Engineer: How does a nanobody grip a surface where acidic side chains, which are costly to pull out of water, lie beside a phenylalanine and several prolines? That is the problem at this site on the molybdopterin synthase sulfur carrier subunit from Bacillales.

The target sequence is: MIKVLFFAGMQEAAGTSEMTWDRETVTVEEVRKHVQEVYPQLVQAGVVPVAVNEEFAGEEDPVQAGDTVAFIPPVSGG

The starting nanobody is: QVQLVESGGGLVQAEGSLRLSCLVSGDTFSKAALGWYRQAPGKQREFVARINSKGDARYADSVRGRFTISKDNSKKTLYLQMGSLQPEDTAVYYCRLTTRESYWGQGTQVTVSS

Predicted structure:
């Protein structure tokens, strides 16, 4: 199970602070796509920085079962 | 500002070994995630190995057991020890430092002949 965390406006728009995904190994890019499929209202899920286990990660980086993926939107609502 | 410089690439025969180095400038080396990525001709850039700020490493399945990532915080240098090299390991290898933004080196060519 991969745990995904939402904060700030993404948490509000999703209606939850977290979701899970039953996969063994995927990429950060694939997590973004899955989040967008489950929550189409999360329009910013394609662009906000992502941390894997509390460290920022790039699109190519692996995400494995037991990992936590956090979407970190900017603080300012500009 | 952050600059990354790879070295150690070259031509090697199958089953051979190479060690890549990536010298990182700036103050973020010890606190950032660091990794190696590669791009073969006609393919998308792919993950090879990543080492986090605590020294924990992860590897692509295709290189696990053959490659070892490590770092030396005092020298601000990231390493990739590549063993049991195969022709499919031929690619340009890039190092990356990841914070809120990603910083890439220019790449070093690795060519494995059969």
């Amino acid at each position: 199970m991969i745990k995904v965390l939402f904060f700030a406006g993404m948490q509000e728009a999703a209606g939850t602070s977290e979701m899970t995904w039953d996969r063994e190994t995927v990429t950060v890019e694939e997590v973004r796509k899955h989040v967008q499929e489950v929550y189409p209202q999360l329009v910013q899920a394609g662009v906000v920085p992502v941390a894997v286990n509390e460290e920022f990660a790039g699109e190519e980086d692996p995400v494995q079962a037991g990992d936590t993926v956090a979407f970190i939107p900017p603080v300012s609502g500009g | 500002q952050v600059q990354l410089v790879e070295s150690g690439g070259g031509l090697v025969q199958a089953e051979g070994s190479l060690r890549l180095s990536c010298l990182v400038s700036g103050d973020t080396f010890s606190k950032a995630a660091l990794g190696w990525y590669r791009q073969a001709p006609g393919k998308q850039r792919e993950f090879v190995a990543r080492i986090n700020s605590k020294g924990d490493a992860r590897y692509a399945d295709s290189v696990r057991g053959r490659f070892t990532i490590s770092k030396d915080n005092s020298k601000k240098t990231l390493y990739l020890q590549m063993g049991s090299l195969q022709p499919e390991d031929t690619a340009v290898y890039y190092c990356r430092l990841t914070t809120r933004e990603s910083y890439w080196g220019q790449g070093t060519q690795v060519t494995v002949s059969s």

Analyst: All structures and outcomes here are computed rather than measured, with each swap's effect inferred from how a predicted interface is rated. Numbering runs sequentially along each chain, and swaps are always in the binder.

Engineer: What comes of p.Asn52Thr in CDR2 with p.Thr99Gln in CDR3?

Analyst: The pair is predicted to be helpful and becomes the baseline. Thr52 rests against target Glu55, which Asn52 only grazes, and binder Arg50 gains a hydrogen bond to Glu55's backbone. Either residue at 99 merely brushes target Phe56.

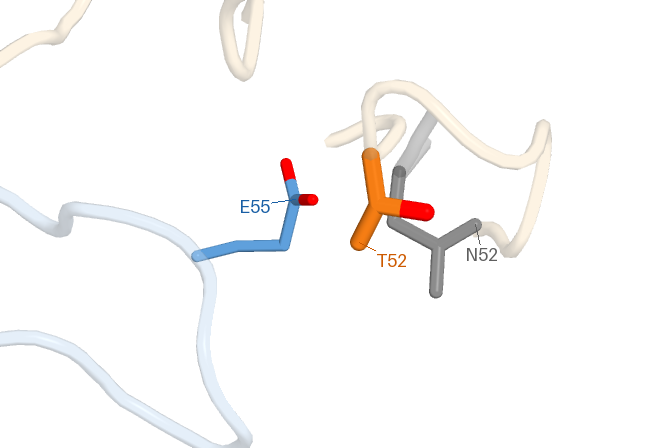
The p.Asn52Thr swap beside target Glu55, with the old side chain gray, the new orange and the target blue. Each close-up shows one of several predicted models, with close polar atoms joined by dashes; the text follows the consensus of the predictions, so the two can differ.

Engineer: And p.Arg96Thr with p.Arg100His, both in CDR3?

Analyst: Predicted affinity is far lower. In the baseline, Arg96 forms salt bridges with target Glu60 and Asp61, while Arg100 lies against target Pro49 and Phe56 and hydrogen-bonds to the backbone of Ile72 and Pro73. The candidate has no reliable placement, and either swap could be responsible.

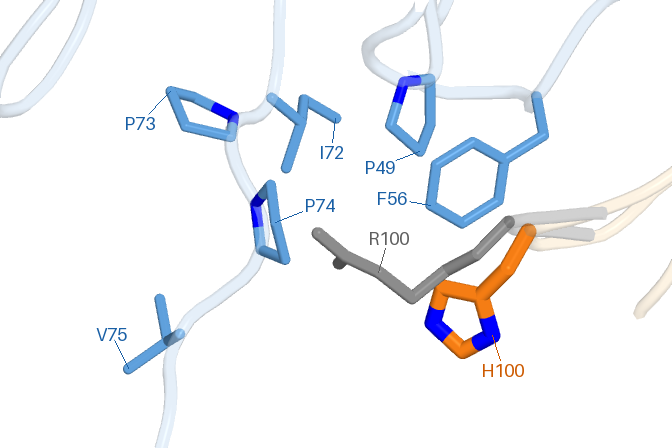
The p.Arg100His swap near target Pro49, Phe56, Ile72 and Pro73.

Engineer: What about p.Arg58Ser in CDR2?

Analyst: It scores below the baseline. Arg58 touches target Gln64 and pairs with Asp67. Serine, short and neutral, holds no lasting contact, and binder Arg50 also loses its packing against target Asp61.

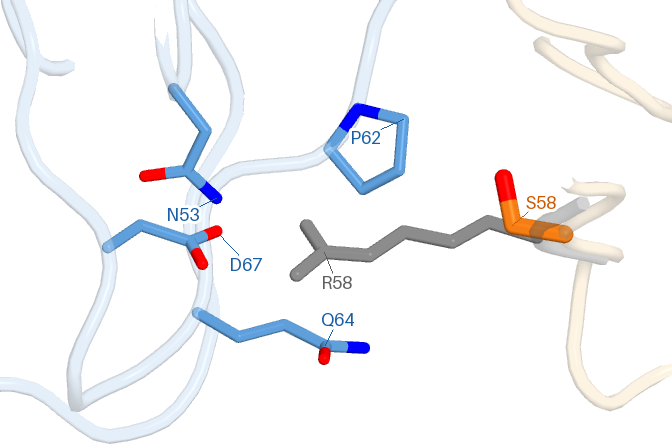
The p.Arg58Ser swap near target Gln64 and Asp67.

Engineer: How does p.Arg100Lys fare?

Analyst: It is predicted to impair binding. Lysine keeps target Phe56 but loses Pro49 and the backbone hydrogen bonds. Charge alone seems insufficient here, since arginine's flat guanidinium can both pack and donate bonds in several directions.

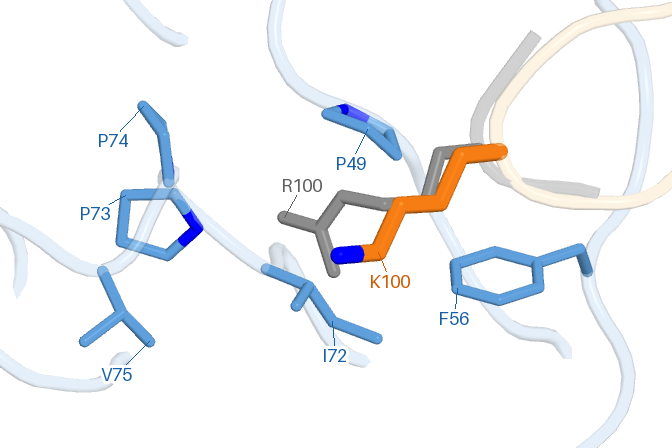
The p.Arg100Lys swap near target Pro49, Phe56, Ile72 and Pro73.

Engineer: Take p.Gln99Lys with p.Arg100Ser.

Analyst: The modelled interface deteriorates sharply. Position 99 still only skims target Phe56, and Ser100 retains Phe56 alone of arginine's partners. Those losses plausibly matter, though the lysine's effect is not separated out.

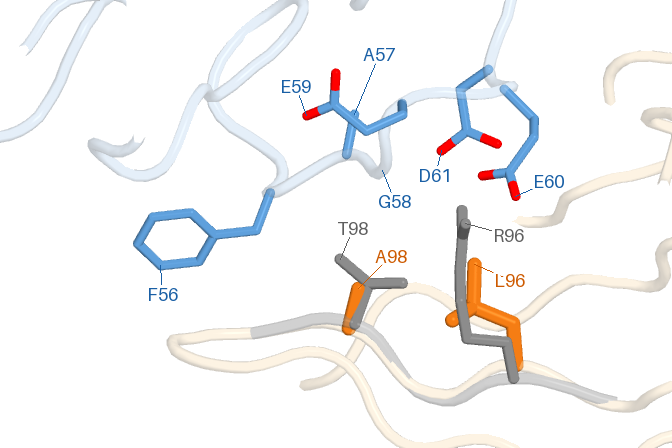
The p.Arg96Leu and p.Thr98Ala swaps, laid onto the earlier pose, near target Phe56, Glu60 and Asp61.

Engineer: And p.Arg96Leu with p.Thr98Ala in CDR3, which comes just before that pair on the same baseline?

Analyst: That candidate is predicted to be very harmful, and its position on the target is uncertain. Leucine cannot replace the salt bridges to target Glu60 and Asp61, and alanine trims a side chain that meets target Phe56 and Ala57. Neither this pair nor p.Gln99Lys with p.Arg100Ser is kept.

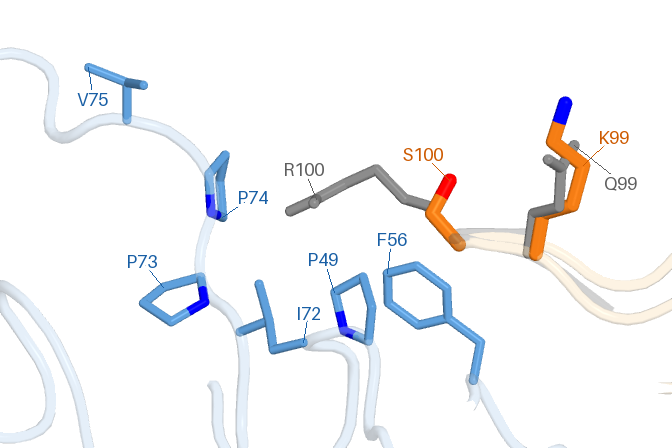
The p.Gln99Lys and p.Arg100Ser swaps near target Pro49, Phe56 and Ile72.

Engineer: What happens with p.Arg96Lys and p.Thr98Val?

Analyst: They score far below the baseline. Lys96 still bridges target Glu60 and Asp61, and Val98 still meets target Phe56 and Ala57. Binder Phe47 and Arg50 lose packing against Glu60 and Asp61 respectively, but the contacts hardly explain so large a drop.

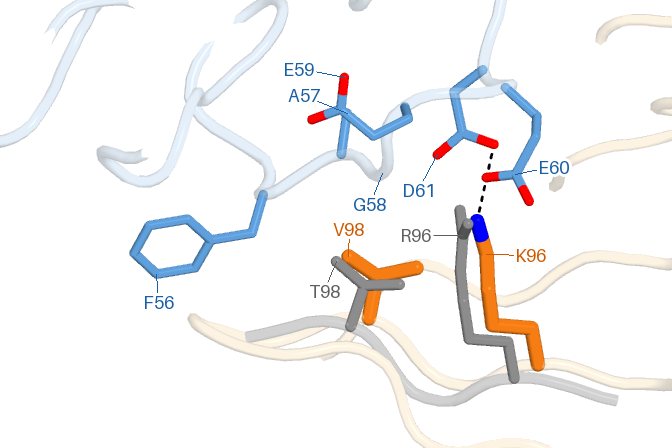
The p.Arg96Lys and p.Thr98Val swaps near target Phe56, Ala57, Glu60 and Asp61.

Engineer: And p.Arg58Tyr?

Analyst: Predicted affinity is much lower. Like serine, tyrosine gives up target Gln64 and Asp67, and binder Arg50 again loses packing against target Asp61. With both small and large neutral residues disfavored, the charge pair probably matters.

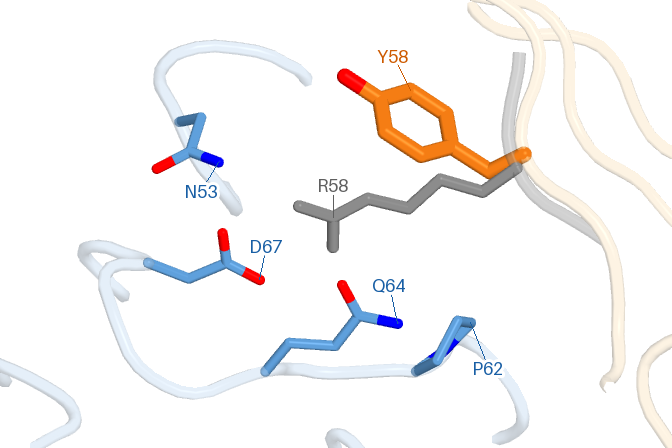
The p.Arg58Tyr swap near target Gln64 and Asp67.

Engineer: How about p.Thr98Tyr with p.Arg100Pro?

Analyst: Together they are predicted to impair binding severely. Tyr98 adds contact with target Gly58 and a hydrogen bond to Asp61, and binder Phe47 and Arg50 gain packing. However, binder Arg96 loses its Asp61 salt bridge, and proline keeps target Pro49 and Phe56 without the backbone bonds. The additions apparently cannot repay those losses.

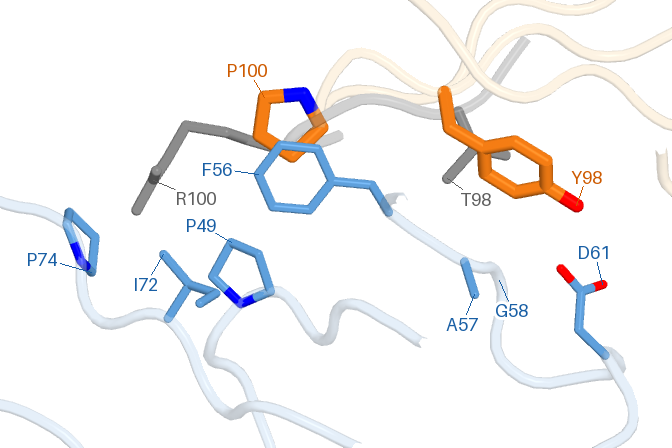
The p.Thr98Tyr and p.Arg100Pro swaps near target Pro49, Phe56, Gly58 and Asp61.

Engineer: What does p.Arg50Trp do in CDR2?

Analyst: The modelled interface deteriorates greatly, leaving no trustworthy arrangement. Arg50 pairs with target Asp61 and hydrogen-bonds to the backbone of Glu55 and Phe56. A bulky, neutral indole is unlikely to do both jobs.

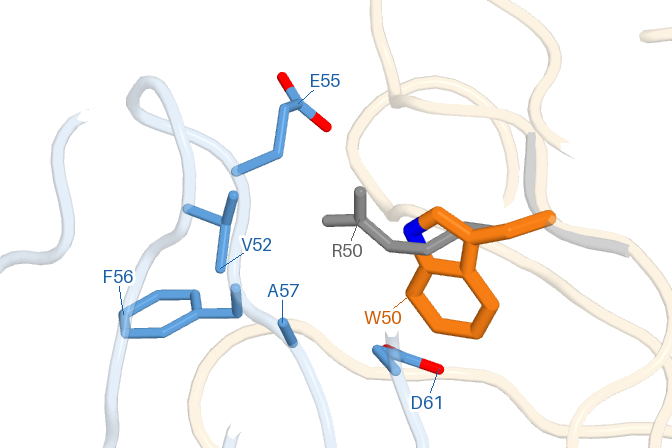
The p.Arg50Trp swap, laid onto the earlier pose, near target Glu55, Phe56 and Asp61.

Engineer: And p.Arg50Phe with p.Arg96Ala?

Analyst: This candidate scores far below the baseline and cannot be placed with confidence. Both arginines that pair with target Asp61 are gone, which would presumably leave its charge uncompensated.

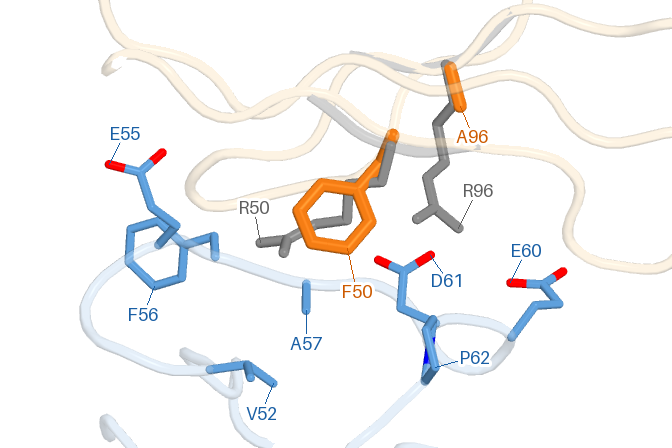
The p.Arg50Phe and p.Arg96Ala swaps, laid onto the earlier pose, near target Glu55, Glu60 and Asp61.

Engineer: What about p.Thr28Leu in CDR1?

Analyst: Predicted affinity is higher, so Leu28 joins the baseline. Neither residue touches the target consistently, and the contacts leave this gain unexplained.

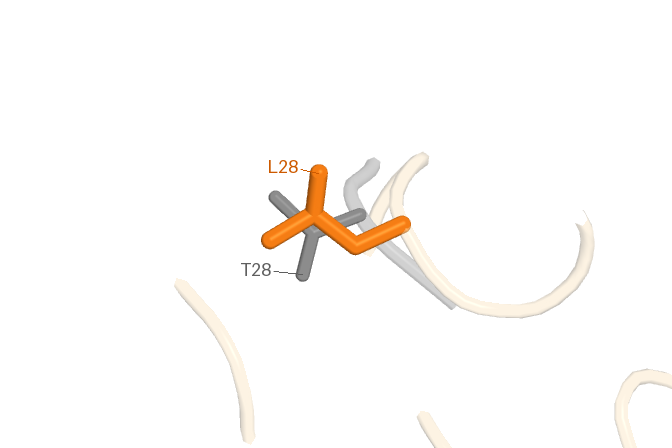
The p.Thr28Leu swap, with no target residue close enough to draw.

Engineer: How does p.Arg100Trp compare?

Analyst: It is predicted to be harmful. Tryptophan lies against target Pro49, Phe56 and Ile72, but lacks the hydrogen bond arginine makes to Ile72's backbone in this baseline. Packing seems a poor substitute for that bond.

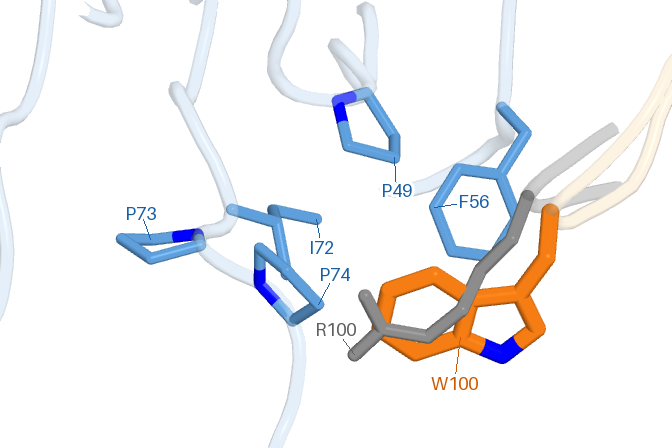
The p.Arg100Trp swap near target Pro49, Phe56 and Ile72.

Engineer: And p.Thr98Asn?

Analyst: It is predicted to improve binding and is carried forward. Asparagine meets target Phe56 and Ala57 just as threonine does, while binder Arg50 shifts its packing from target Asp61 to Ala57, keeping the salt bridge. A subtly better local fit is possible, but the contacts do not settle it.

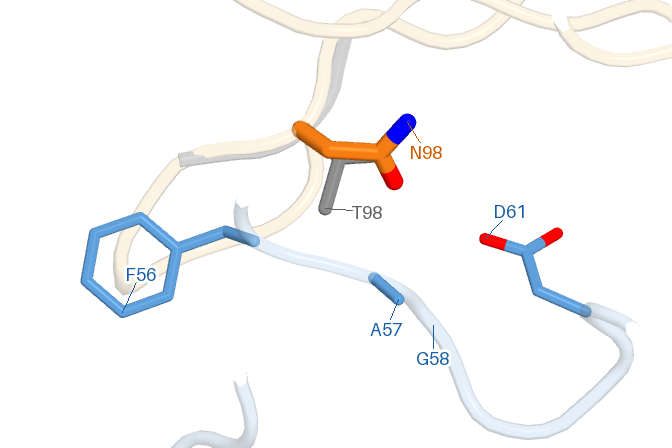
The p.Thr98Asn swap near target Phe56, Ala57 and Asp61.

Engineer: Take p.Ala33Pro in CDR1 with p.Arg50Glu.

Analyst: Predicted affinity is far lower, and no dependable complex emerges. Ala33's backbone hydrogen-bonds to target Glu55, whereas proline has no amide hydrogen to donate. Glu50 would put negative charge beside target Asp61. Either could do damage.

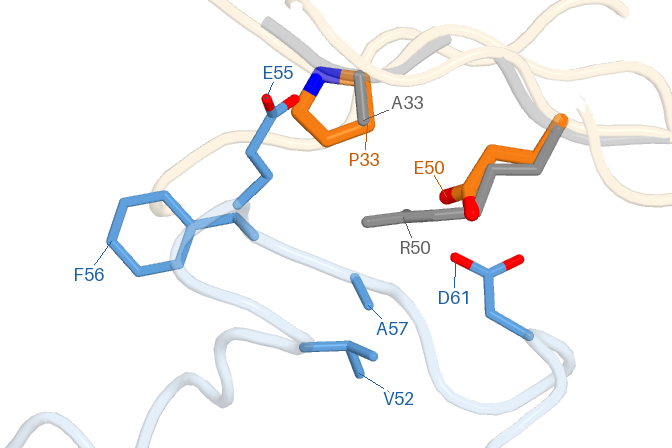
The p.Ala33Pro and p.Arg50Glu swaps, laid onto the earlier pose, near target Glu55 and Asp61.

Engineer: What comes of p.Asn98Met?

Analyst: The modelled interface deteriorates. Methionine preserves contact with target Phe56 and Ala57, and binder Phe47 now touches target Asp61, but binder Arg96 loses its salt bridge to that aspartate.

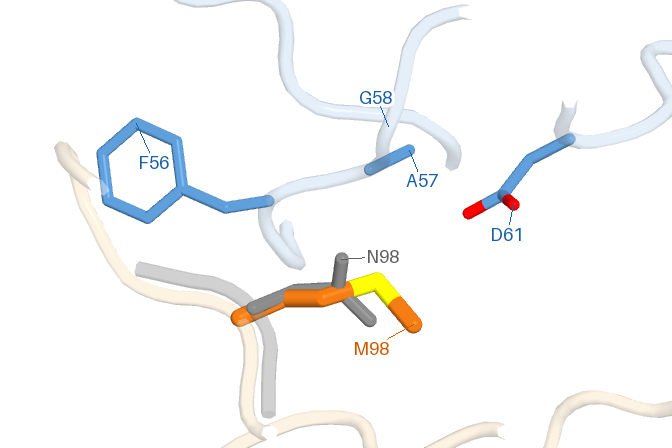
The p.Asn98Met swap near target Phe56, Ala57 and Asp61.

Engineer: And p.Ser53Gly in CDR2?

Analyst: It scores below the baseline. The backbone hydrogen bond to target Glu55 survives, but the hydroxyl's bond disappears. That likely outweighs a new contact between binder Arg96 and target Gly58.

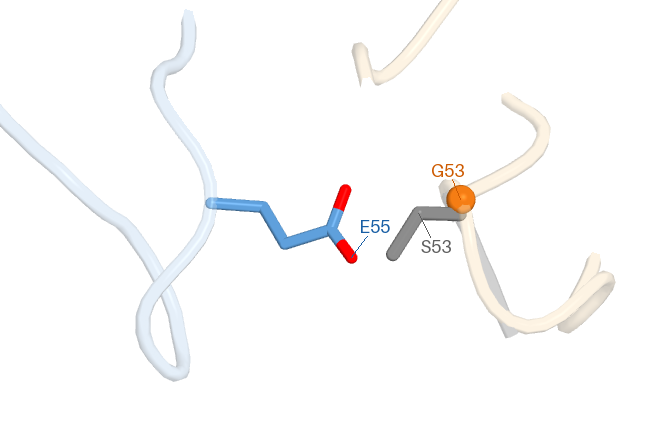
The p.Ser53Gly swap beside target Glu55.

Engineer: What about p.Gln99Thr?

Analyst: It is predicted to be harmless, with no clear gain, so Gln99 stays. Both residues only graze target Phe56, though binder Arg96 picks up target Gly58. Since this restores the starting residue, Thr52 probably accounts for the first pair's benefit.

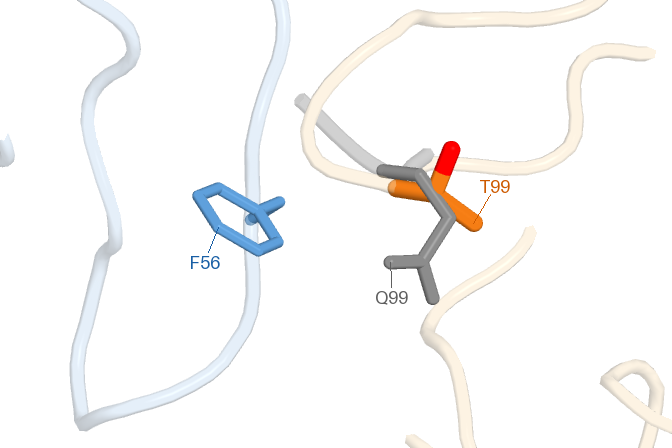
The p.Gln99Thr swap beside target Phe56.

Engineer: How does p.Asn98Ile fare?

Analyst: It is predicted to impair binding. As with methionine, contacts with target Phe56 and Ala57 persist, and target Asp61 gains binder Phe47 while losing its bridge to Arg96. Bulkier, less polar residues at 98 may disturb that charge pair.

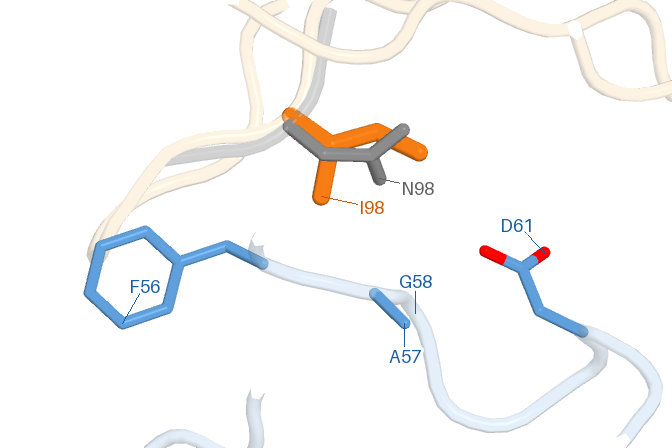
The p.Asn98Ile swap near target Phe56, Ala57 and Asp61.

Engineer: Which design is best overall?

Analyst: The one carrying p.Thr28Leu, p.Asn52Thr, p.Thr98Asn and p.Thr99Gln. It scores far above the start, with a confidently predicted interface.

Its sequence is: QVQLVESGGGLVQAEGSLRLSCLVSGDLFSKAALGWYRQAPGKQREFVARITSKGDARYADSVRGRFTISKDNSKKTLYLQMGSLQPEDTAVYYCRLNQRESYWGQGTQVTVSS

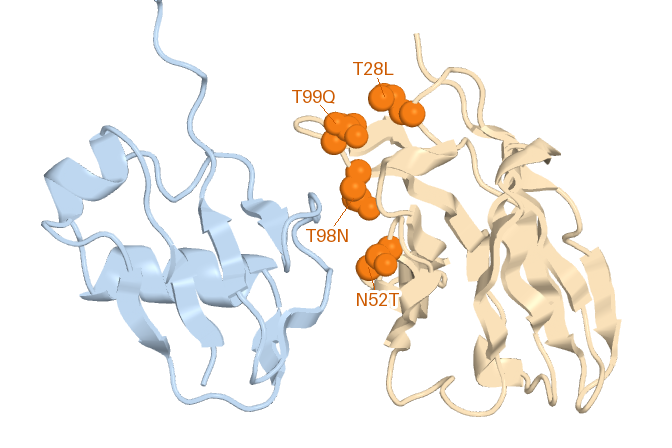
The whole final complex, with the target pale blue, the binder pale orange and side chains that differ from the start as orange spheres.

Engineer: So what does this target want from a binder?

Analyst: The predictions favor arginines facing its acids: binder Arg50 at target Asp61, Arg96 at Glu60 and Asp61, and Arg58 at Asp67. Binder Arg50 and Arg100 also bond to the target backbone, with Arg100 covering target Pro49 and Phe56. Framework Tyr37, Arg45 and Phe47 add contacts around target Glu60, though no swap tests them.

Small polar binder residues are favored in between, with Thr52 and Ser53 toward target Glu55 and Asn98 against Phe56 and Ala57. Binder position 99 accepts glutamine or threonine, and Leu28 is preferred for no visible reason. The predictions argue against replacing the tested arginines, even with lysine, removing the hydroxyl at 53, or putting hydrophobic bulk at 98.